# A minibinder against a bacterial SDR family oxidoreductase

The target was a bacterial oxidoreductase of the short-chain dehydrogenase/reductase (SDR) family, and its sequence may represent one domain of the protein.

Target sequence: MDILVNNAGVNIRKPIEEFDEASWDLVQDTNLKAPFLCSRAVARPMKEQQYGRVINLSSMLGLVALPERSAYCSSKGGVIQLTKVLALEWAPYNINVNALCPGPFATELNTVVMNNPQANQLFLNHIALGRWGRPEELGPVIIFLASEASSFMTGAALVVDGGWTAE

The site consisted of a strand near the start of the target chain, with neighbouring loops and helices. The binder, a 67-residue miniprotein, paired its first strand with that strand through backbone hydrogen bonds and laid a helix alongside.

Starting binder sequence: SSRRRRILLVTYSPTEKPELTPFEKMLARALVSLNDGDDEEGNLVVGGQDGKLYRYNVRTEEMRRID

Here is the predicted structure of the unmutated complex.
């Protein structure tokens, strides 16, 4: 196994007092535990071959927060820290581990926000570029992280968010 | 040659057989481009929530379980 992309992700939005344990566990198991399990599975093959690229899909919400996303934000923050730990452990083996942190992209996860005029405008007001990201804009970034162009990058949280987190 | 990169994409789907979202299909196409896109059996290995592996072909969009 040469390249592992941990893209599994789910979001459940609730105030903290309404968050049932089953919903919480689903988010954590999908967003954080799955990258751990898959990373553990590829560790020996990648170390033996002295090559690997691990790309963890986090989020800008792994770096900053929004209300009602306690499970999501904490899981994505955990992915960033897991990325750093594995990058440090695996650097001697020529294995690079990086997180991609997308902001508000026009994806299926965001249709609820995009279809609510008030919520959509609040998001647009916070995006410095004034628009939702197009999903295809992330393709070249994934290729960059999976290729030799990023050979000196490991343990990084690469933010692609239209300037959301810059302020 | 043995230059073909072995790529695993891990996804979440509520269905037993993974169904890729349009975003995940875009990711799959980008990742396969690292290997010139040729494939006889499938272009990409996908890991589903059931703990099973699937072969996904980016040209036909067919998903087949690997036993």
């Amino acid at each position: 196994m040469d390249i592992l992309v941990n893209n599994a992700g789910v979001n459940i939005r609730k105030p903290i007092e309404e968050f049932d344990e089953a919903s919480w566990d689903l988010v954590q198991d999908t967003n954080l535990k799955a990258p751990f399990l898959c990373s553990r599975a590829v560790a020996r093959p990648m170390k033996e071959q002295q090559y690997g690229r691990v790309i963890n899909l986090s989020s800008m919400l792994g770096l900053v927060a929004l209300p009602e996303r306690s499970a999501y934000c904490s899981s994505k923050g955990g992915v960033i820290q897991l990325t750093k730990v594995l990058a440090l452990e695996w650097a001697p083996y020529n294995i690079n581990v990086n997180a991609l942190c997308p902001g508000p992209f026009a994806t299926e996860l965001n249709t609820v926000v995009m279809n609510n005029p008030q919520a959509n405008q609040l998001f647009l007001n916070h995006i410095a570029l004034g628009r939702w990201g197009r999903p295809e804009e992330l393709g070249p970034v994934i290729i960059f992280l999976a290729s030799e162009a990023s050979s000196f990058m490991t343990g990084a949280a690469l933010v692609v968010d239209g300037g959301w987190t810059a302020e | 040659s043995s230059r073909r990169r072995r790529i695993l994409l891990v996804t979440y789907s509520p269905t037993e057989k993974p169904e890729l979202t349009p975003f995940e299909k875009m990711l799959a196409r980008a990742l396969v481009s690292l290997n010139d896109g040729d494939d006889e059996e499938g272009n990409l290995v996908v890991g589903g929530q059931d703990g099973k592996l699937y072969r996904y072909n980016v040209r036909t969009e067919e998903m087949r379980r690997i036993d």

All structures and changes in binding described here were predicted, and none was measured. Each variant carried one mutation and was compared with the running best, initially the starting design.

## The face of the binder helix

The first variant, M to L at position 26, seemed in the prediction to bind about as strongly as the running best. In the binder helix, M26 had rested against target E136 and G139, whereas leucine met P135 instead, and binder F23 gained a backbone hydrogen bond to target E108. One set of contacts apparently substituted for another, and methionine was kept.

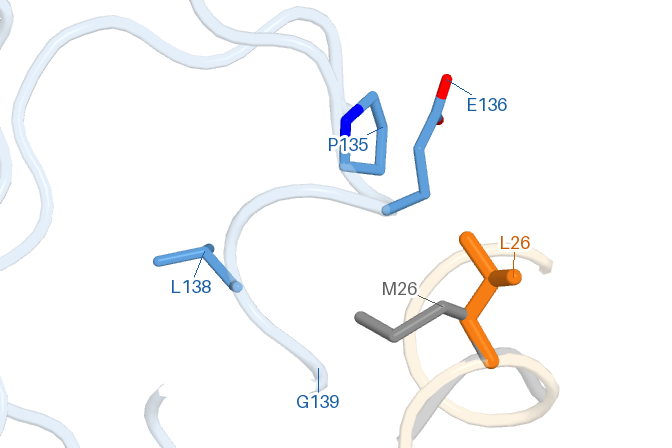
M to L at binder position 26 near target P135, E136, L138 and G139, with the old side chain gray, the new one orange and target residues blue. Throughout, dashed lines are the polar contacts of just the one model drawn; a bond that most other predictions lack is treated as absent in the text.

The variant with L to V at position 31 was predicted to leave the binder far less able to bind. L31 had reached from the helix to target V5 and I142, but the shorter valine only grazed them. A new contact between binder M26 and target P135 did not compensate. The position probably needed leucine's length to fill the nonpolar space between the target's strand and helix, and leucine stayed.

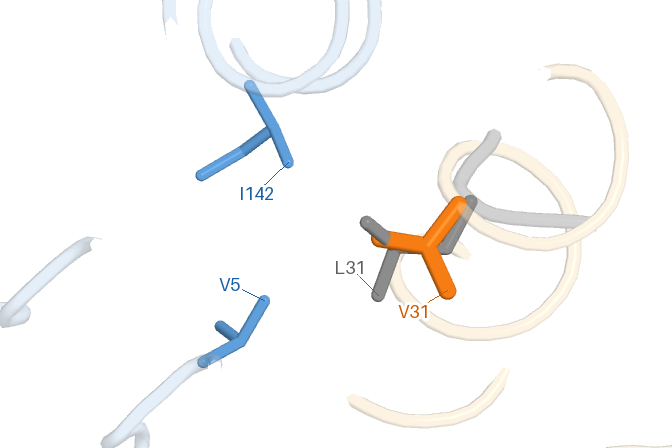
L to V at binder position 31, with target V5 and I142.

Against the running best, L to N at position 27 was computed to be much weaker, and it was discarded. Leucine had touched target N7 and I142, while asparagine retained only I142. Elsewhere, binder L9 reached target N7 and binder M26 reached target P135. The likely cost was a polar amide placed against isoleucine, which offers no side-chain hydrogen bond to replace those with water.

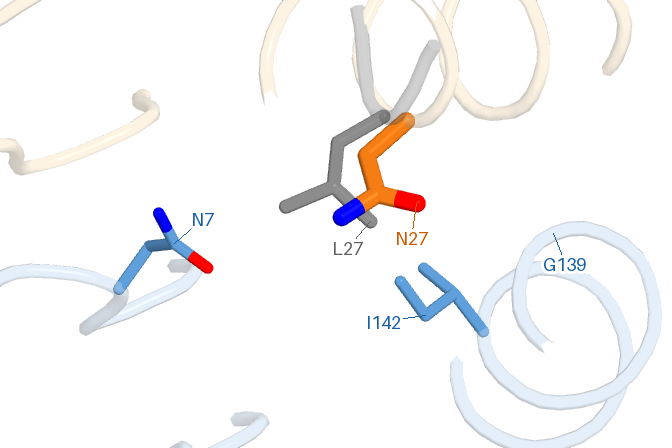
L to N at binder position 27, with target N7, G139 and I142.

With S to P at position 33, the modelled complex was far less tight than that of the running best. Serine had only brushed target I143, and proline made no lasting contact. Although binder L34 gained I143, binder L27, A30 and L31 lost target N7, G139 and V5, respectively. Proline lacks the backbone NH that a helix uses, so it plausibly distorted this helix and shifted its binding face. Serine was retained.

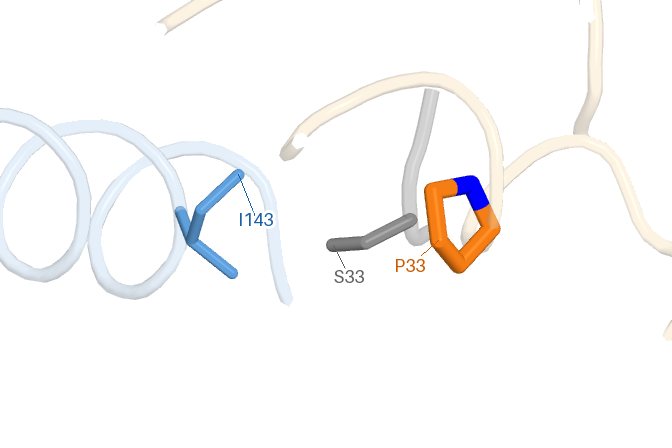
S to P at binder position 33, with target I143.

The variant with F to V at position 23 appeared, by prediction, to bind about as strongly as the running best. Near the start of the binder helix, the ring had lain against target T107 and L138. Valine kept T107 and exchanged L138 for P135, while binder L34 gained target A146 and binder L27 lost target N7. An aromatic ring thus seemed dispensable, though the mutation was not adopted.

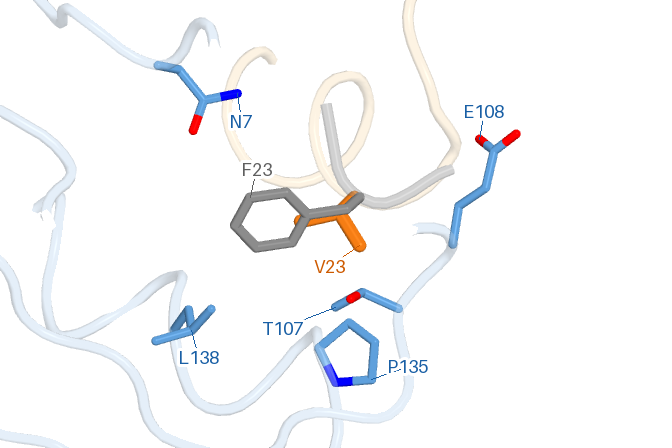
F to V at binder position 23, with target N7, T107, E108, P135 and L138.

## Where the binder strand and helix meet the target loops

The variant with T to Q at position 11 was expected to leave the binder less able to bind, and was dropped. In the first binder strand, both residues made only glancing contact with target A8, so the contacts did not explain the loss. Threonine's branched side chain favors strand geometry and may have helped to hold the backbone in shape.

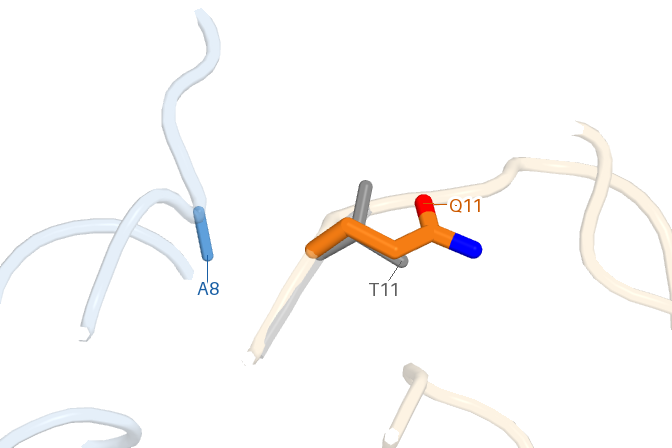
T to Q at binder position 11, with target A8.

Set against the running best, L to Y at position 27 was weaker in the prediction. Tyrosine preserved leucine's contacts with target N7 and I142 and added L138, so touching more of the target was no guarantee of improvement. Together with the asparagine result, this suggested a space suited to a medium-sized, wholly nonpolar side chain. Leucine remained.

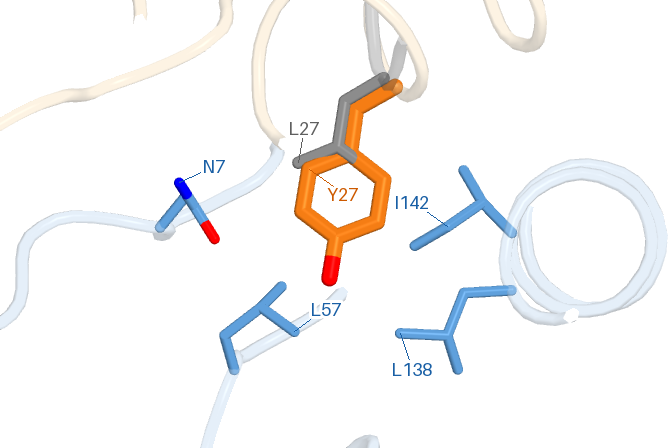
L to Y at binder position 27, with target N7, L57, L138 and I142.

The complex carrying T to R at position 21 was predicted to be about as tight as that of the running best. From the loop before the binder helix, threonine had skimmed target E108, and arginine skimmed both E108 and L109. No salt bridge appeared despite the opposite charges, perhaps because the long side chain stayed largely in solvent. The mutation was not kept.

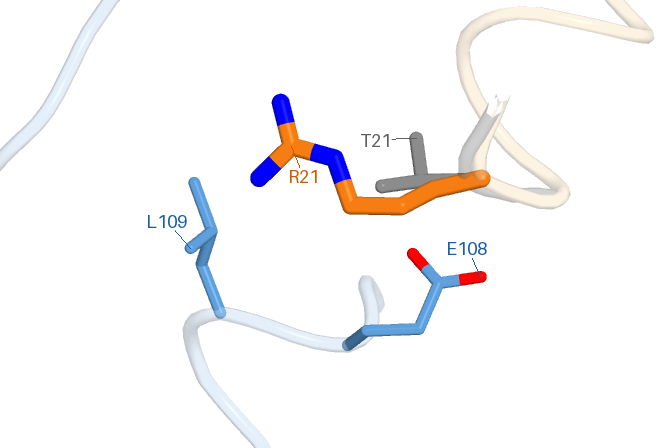
T to R at binder position 21, with target E108 and L109.

The variant with F to M at position 23 seemed likely to bind about as strongly as the running best. Flexible methionine maintained the contacts with target T107 and L138 and extended to F105 and P135. Binder M26 also gained target L138, while binder L27 lost target N7. As with valine, the patch appeared to accept a different nonpolar shape without rewarding it, and phenylalanine stayed.

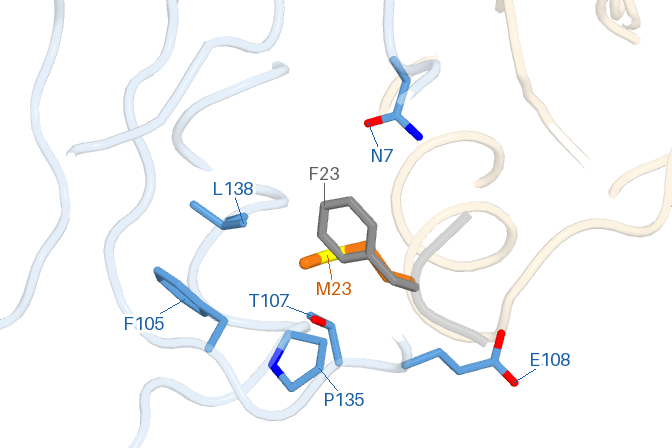
F to M at binder position 23, with target N7, F105, T107, E108, P135 and L138.

The variant with L to F at position 9 was predicted to make the binder better able to bind, and it became the running best. In the first binder strand, leucine had contacted target V5, and phenylalanine spanned both V5 and N7. Binder L27 meanwhile lost its contact with N7. The broad ring probably covered the target strand more fully, next to the backbone hydrogen bonds joining the two chains.

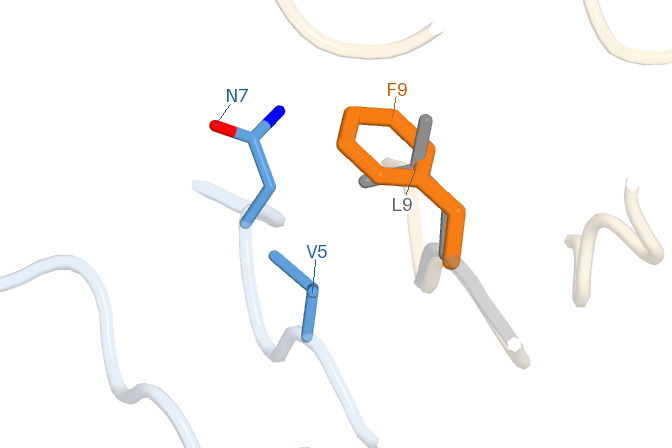
L to F at binder position 9, with target V5 and N7.

Repeated with F9 in place, F to M at position 23 was computed to be equivalent to the running best. Phenylalanine now touched target T107, P135 and L138. Methionine added F105, and binder M26 and L27 both gained target L138. The extra contacts again brought no clear benefit, supporting the view of a tolerant position, and the running best was unchanged.

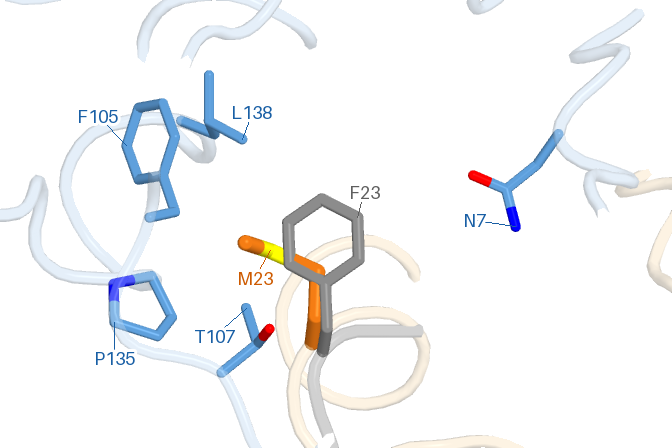
F to M at binder position 23, with target N7, F105, T107, P135 and L138.

With E to R at position 24, the predicted complex was far less tight than that of the running best. From the binder helix, glutamate had formed a hydrogen bond to target N7. Arginine lost it and made only slight contact with target N7, A8 and G9. A carboxylate accepts hydrogen bonds whereas arginine's side chain donates them, so the loss probably reflected a missing acceptor, perhaps compounded by greater bulk. Glutamate was kept.

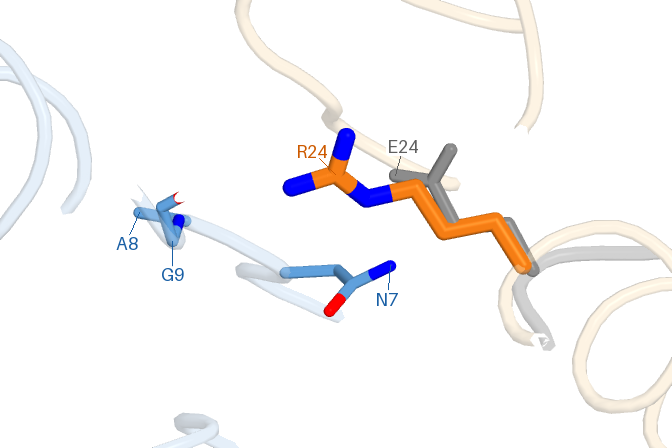
E to R at binder position 24, with target N7, A8 and G9.

## The paired strand and its surroundings

The variant with R to L at position 6 seemed, as modelled, to bind about as strongly as the running best, and was not adopted. Just before the first binder strand, arginine had formed a salt bridge with target D2 and a hydrogen bond to target Q49. Leucine lost these and the close fit against D2, but kept the contact with target M1 and the backbone hydrogen bonds to D2 and I3. Binder V10 gained a backbone hydrogen bond to target N7, and binder E24 settled against N7. The charge pair apparently contributed little, as is common where water competes.

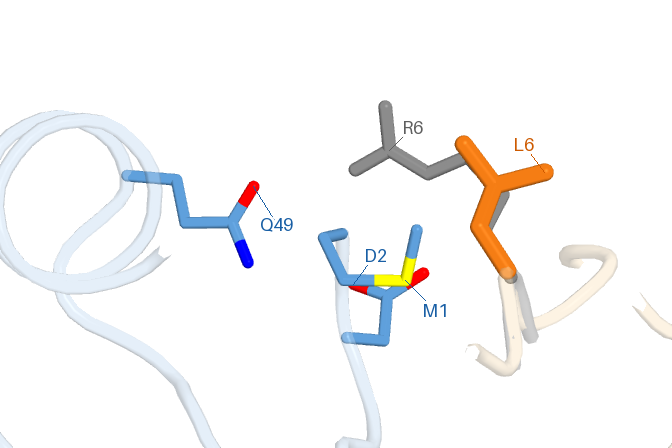
R to L at binder position 6, with target M1, D2 and Q49.

The variant with R to K at position 6 was expected to leave the binder just as able to bind. Although positively charged, lysine also lost the side-chain interactions with target D2 and Q49, while preserving the M1 contact and the backbone bonds. Both mutations pointed to the backbone as the important part of this residue. Arginine remained.

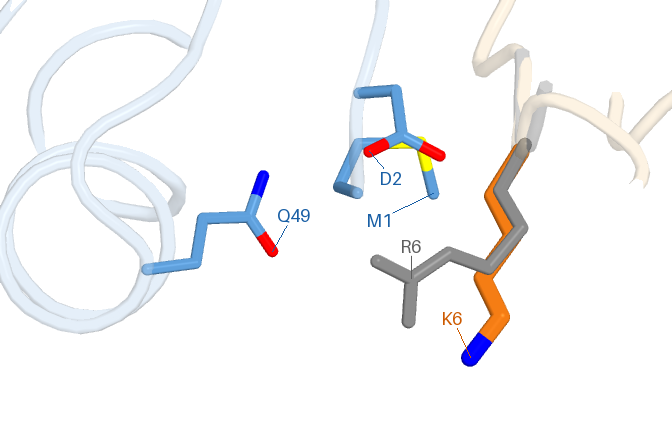
R to K at binder position 6, with target M1, D2 and Q49.

Compared with the running best, G to V at position 47 was predicted to be stronger, and it was carried forward with F9. Glycine, in the second binder strand, had made no persistent target contact, and valine only lightly touched target C38. Binder V10 gained a contact with target N6 and a backbone hydrogen bond to N7, while binder Y12 exchanged target A8 for target L26. That hydrogen bond had also appeared with leucine at position 6, without benefit. Valine favors strands far more than glycine does, so it may have worked by steadying the binder's sheet.

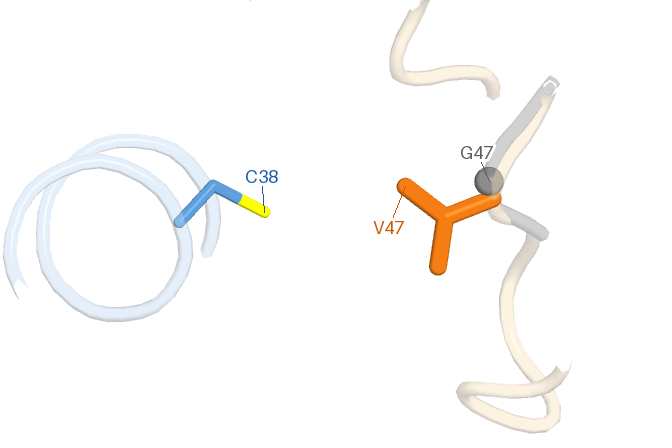
G to V at binder position 47, with target C38.

The complex with R to H at position 3 was computed to be about as tight as that of the running best. Neither residue engaged the target consistently from the binder's opening loop, which probably explained the indifference. The mutation was left out.

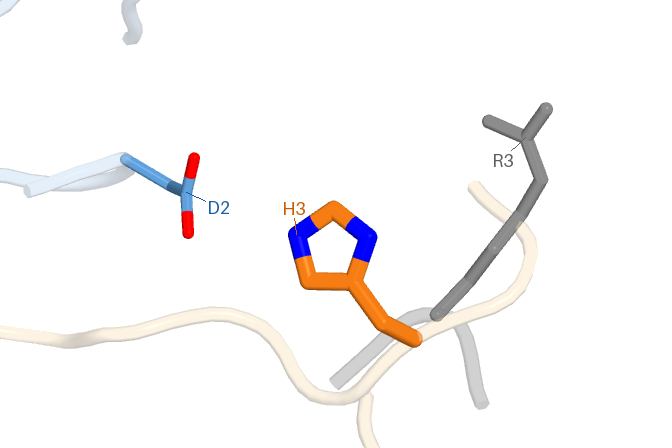
R to H at binder position 3, with target D2.

The variant with I to L at position 7 appeared in the prediction to bind less strongly than the running best. Both isomers lay against target I3, but farther along, binder V10 lost a backbone hydrogen bond to target N7 and binder E24 lost its close fit against N7. Isoleucine branches nearer the backbone and favors an extended conformation, so it may have kept the first binder strand better aligned. It was retained.

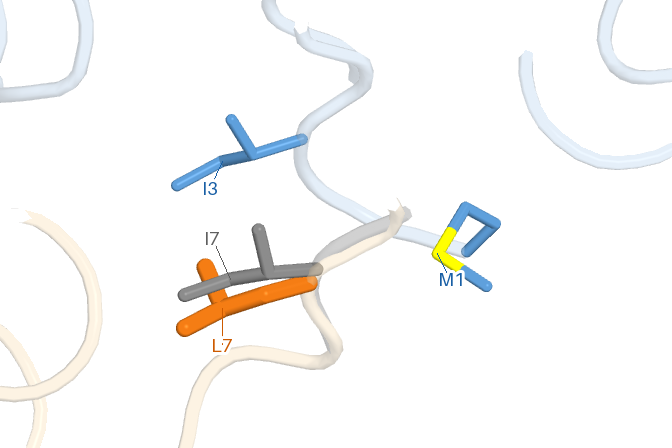
I to L at binder position 7, with target M1 and I3.

The variant with D to N at position 50 was predicted to leave the binder just as able to bind, and was not adopted. Neither side chain had a stable target contact from this binder loop, so removing the charge presumably went unnoticed at the interface.

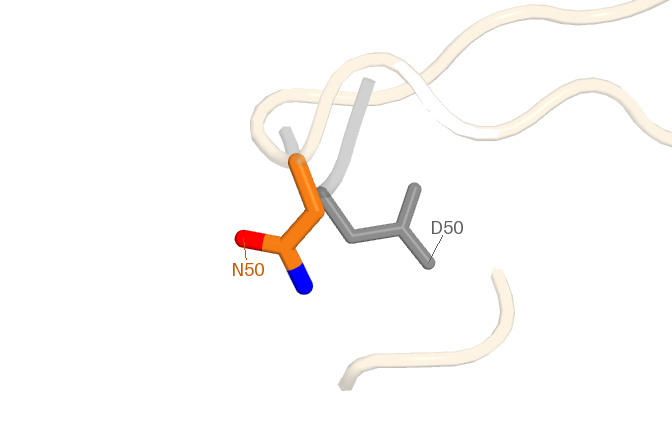
D to N at binder position 50, with no target residue close enough to be drawn.

## The whole interface

The best design combined L to F at position 9 with G to V at position 47. It was predicted to bind far more strongly than the starting design, and its interface was modelled with confidence.

Final binder sequence: SSRRRRILFVTYSPTEKPELTPFEKMLARALVSLNDGDDEEGNLVVVGQDGKLYRYNVRTEEMRRID

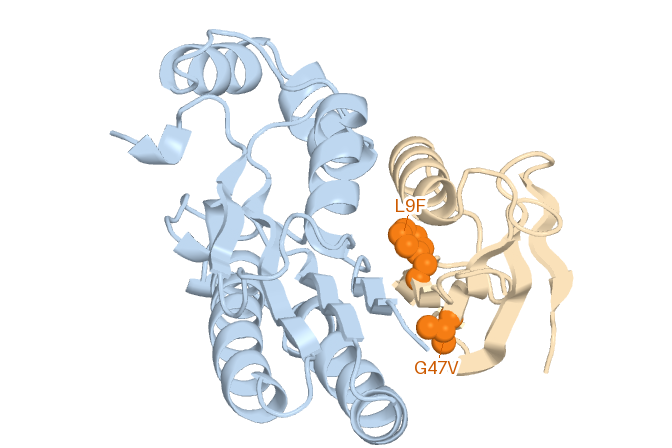
The final complex, with the target pale blue, the binder pale orange and the side chains that differ from the start as orange spheres.

The predictions favored a binder whose backbone at positions 6, 8 and 10 paired with the target from D2 to A8. Supporting that pairing, they preferred branched, strand-forming side chains (binder I7, T11 and V47) and an aromatic ring at position 9 over target V5 and N7. In the binder helix, they favored leucines at 27 and 31 against target I142, and glutamate at 24 to hydrogen-bond with target N7.

Binder positions 23 and 26 accepted the other nonpolar residues tried, and positions 3, 6, 21 and 50 tolerated changes of side chain or charge. The predictions argued against a shorter side chain at 31, a polar or bulky one at 27, arginine at 24 and proline within the helix at 33.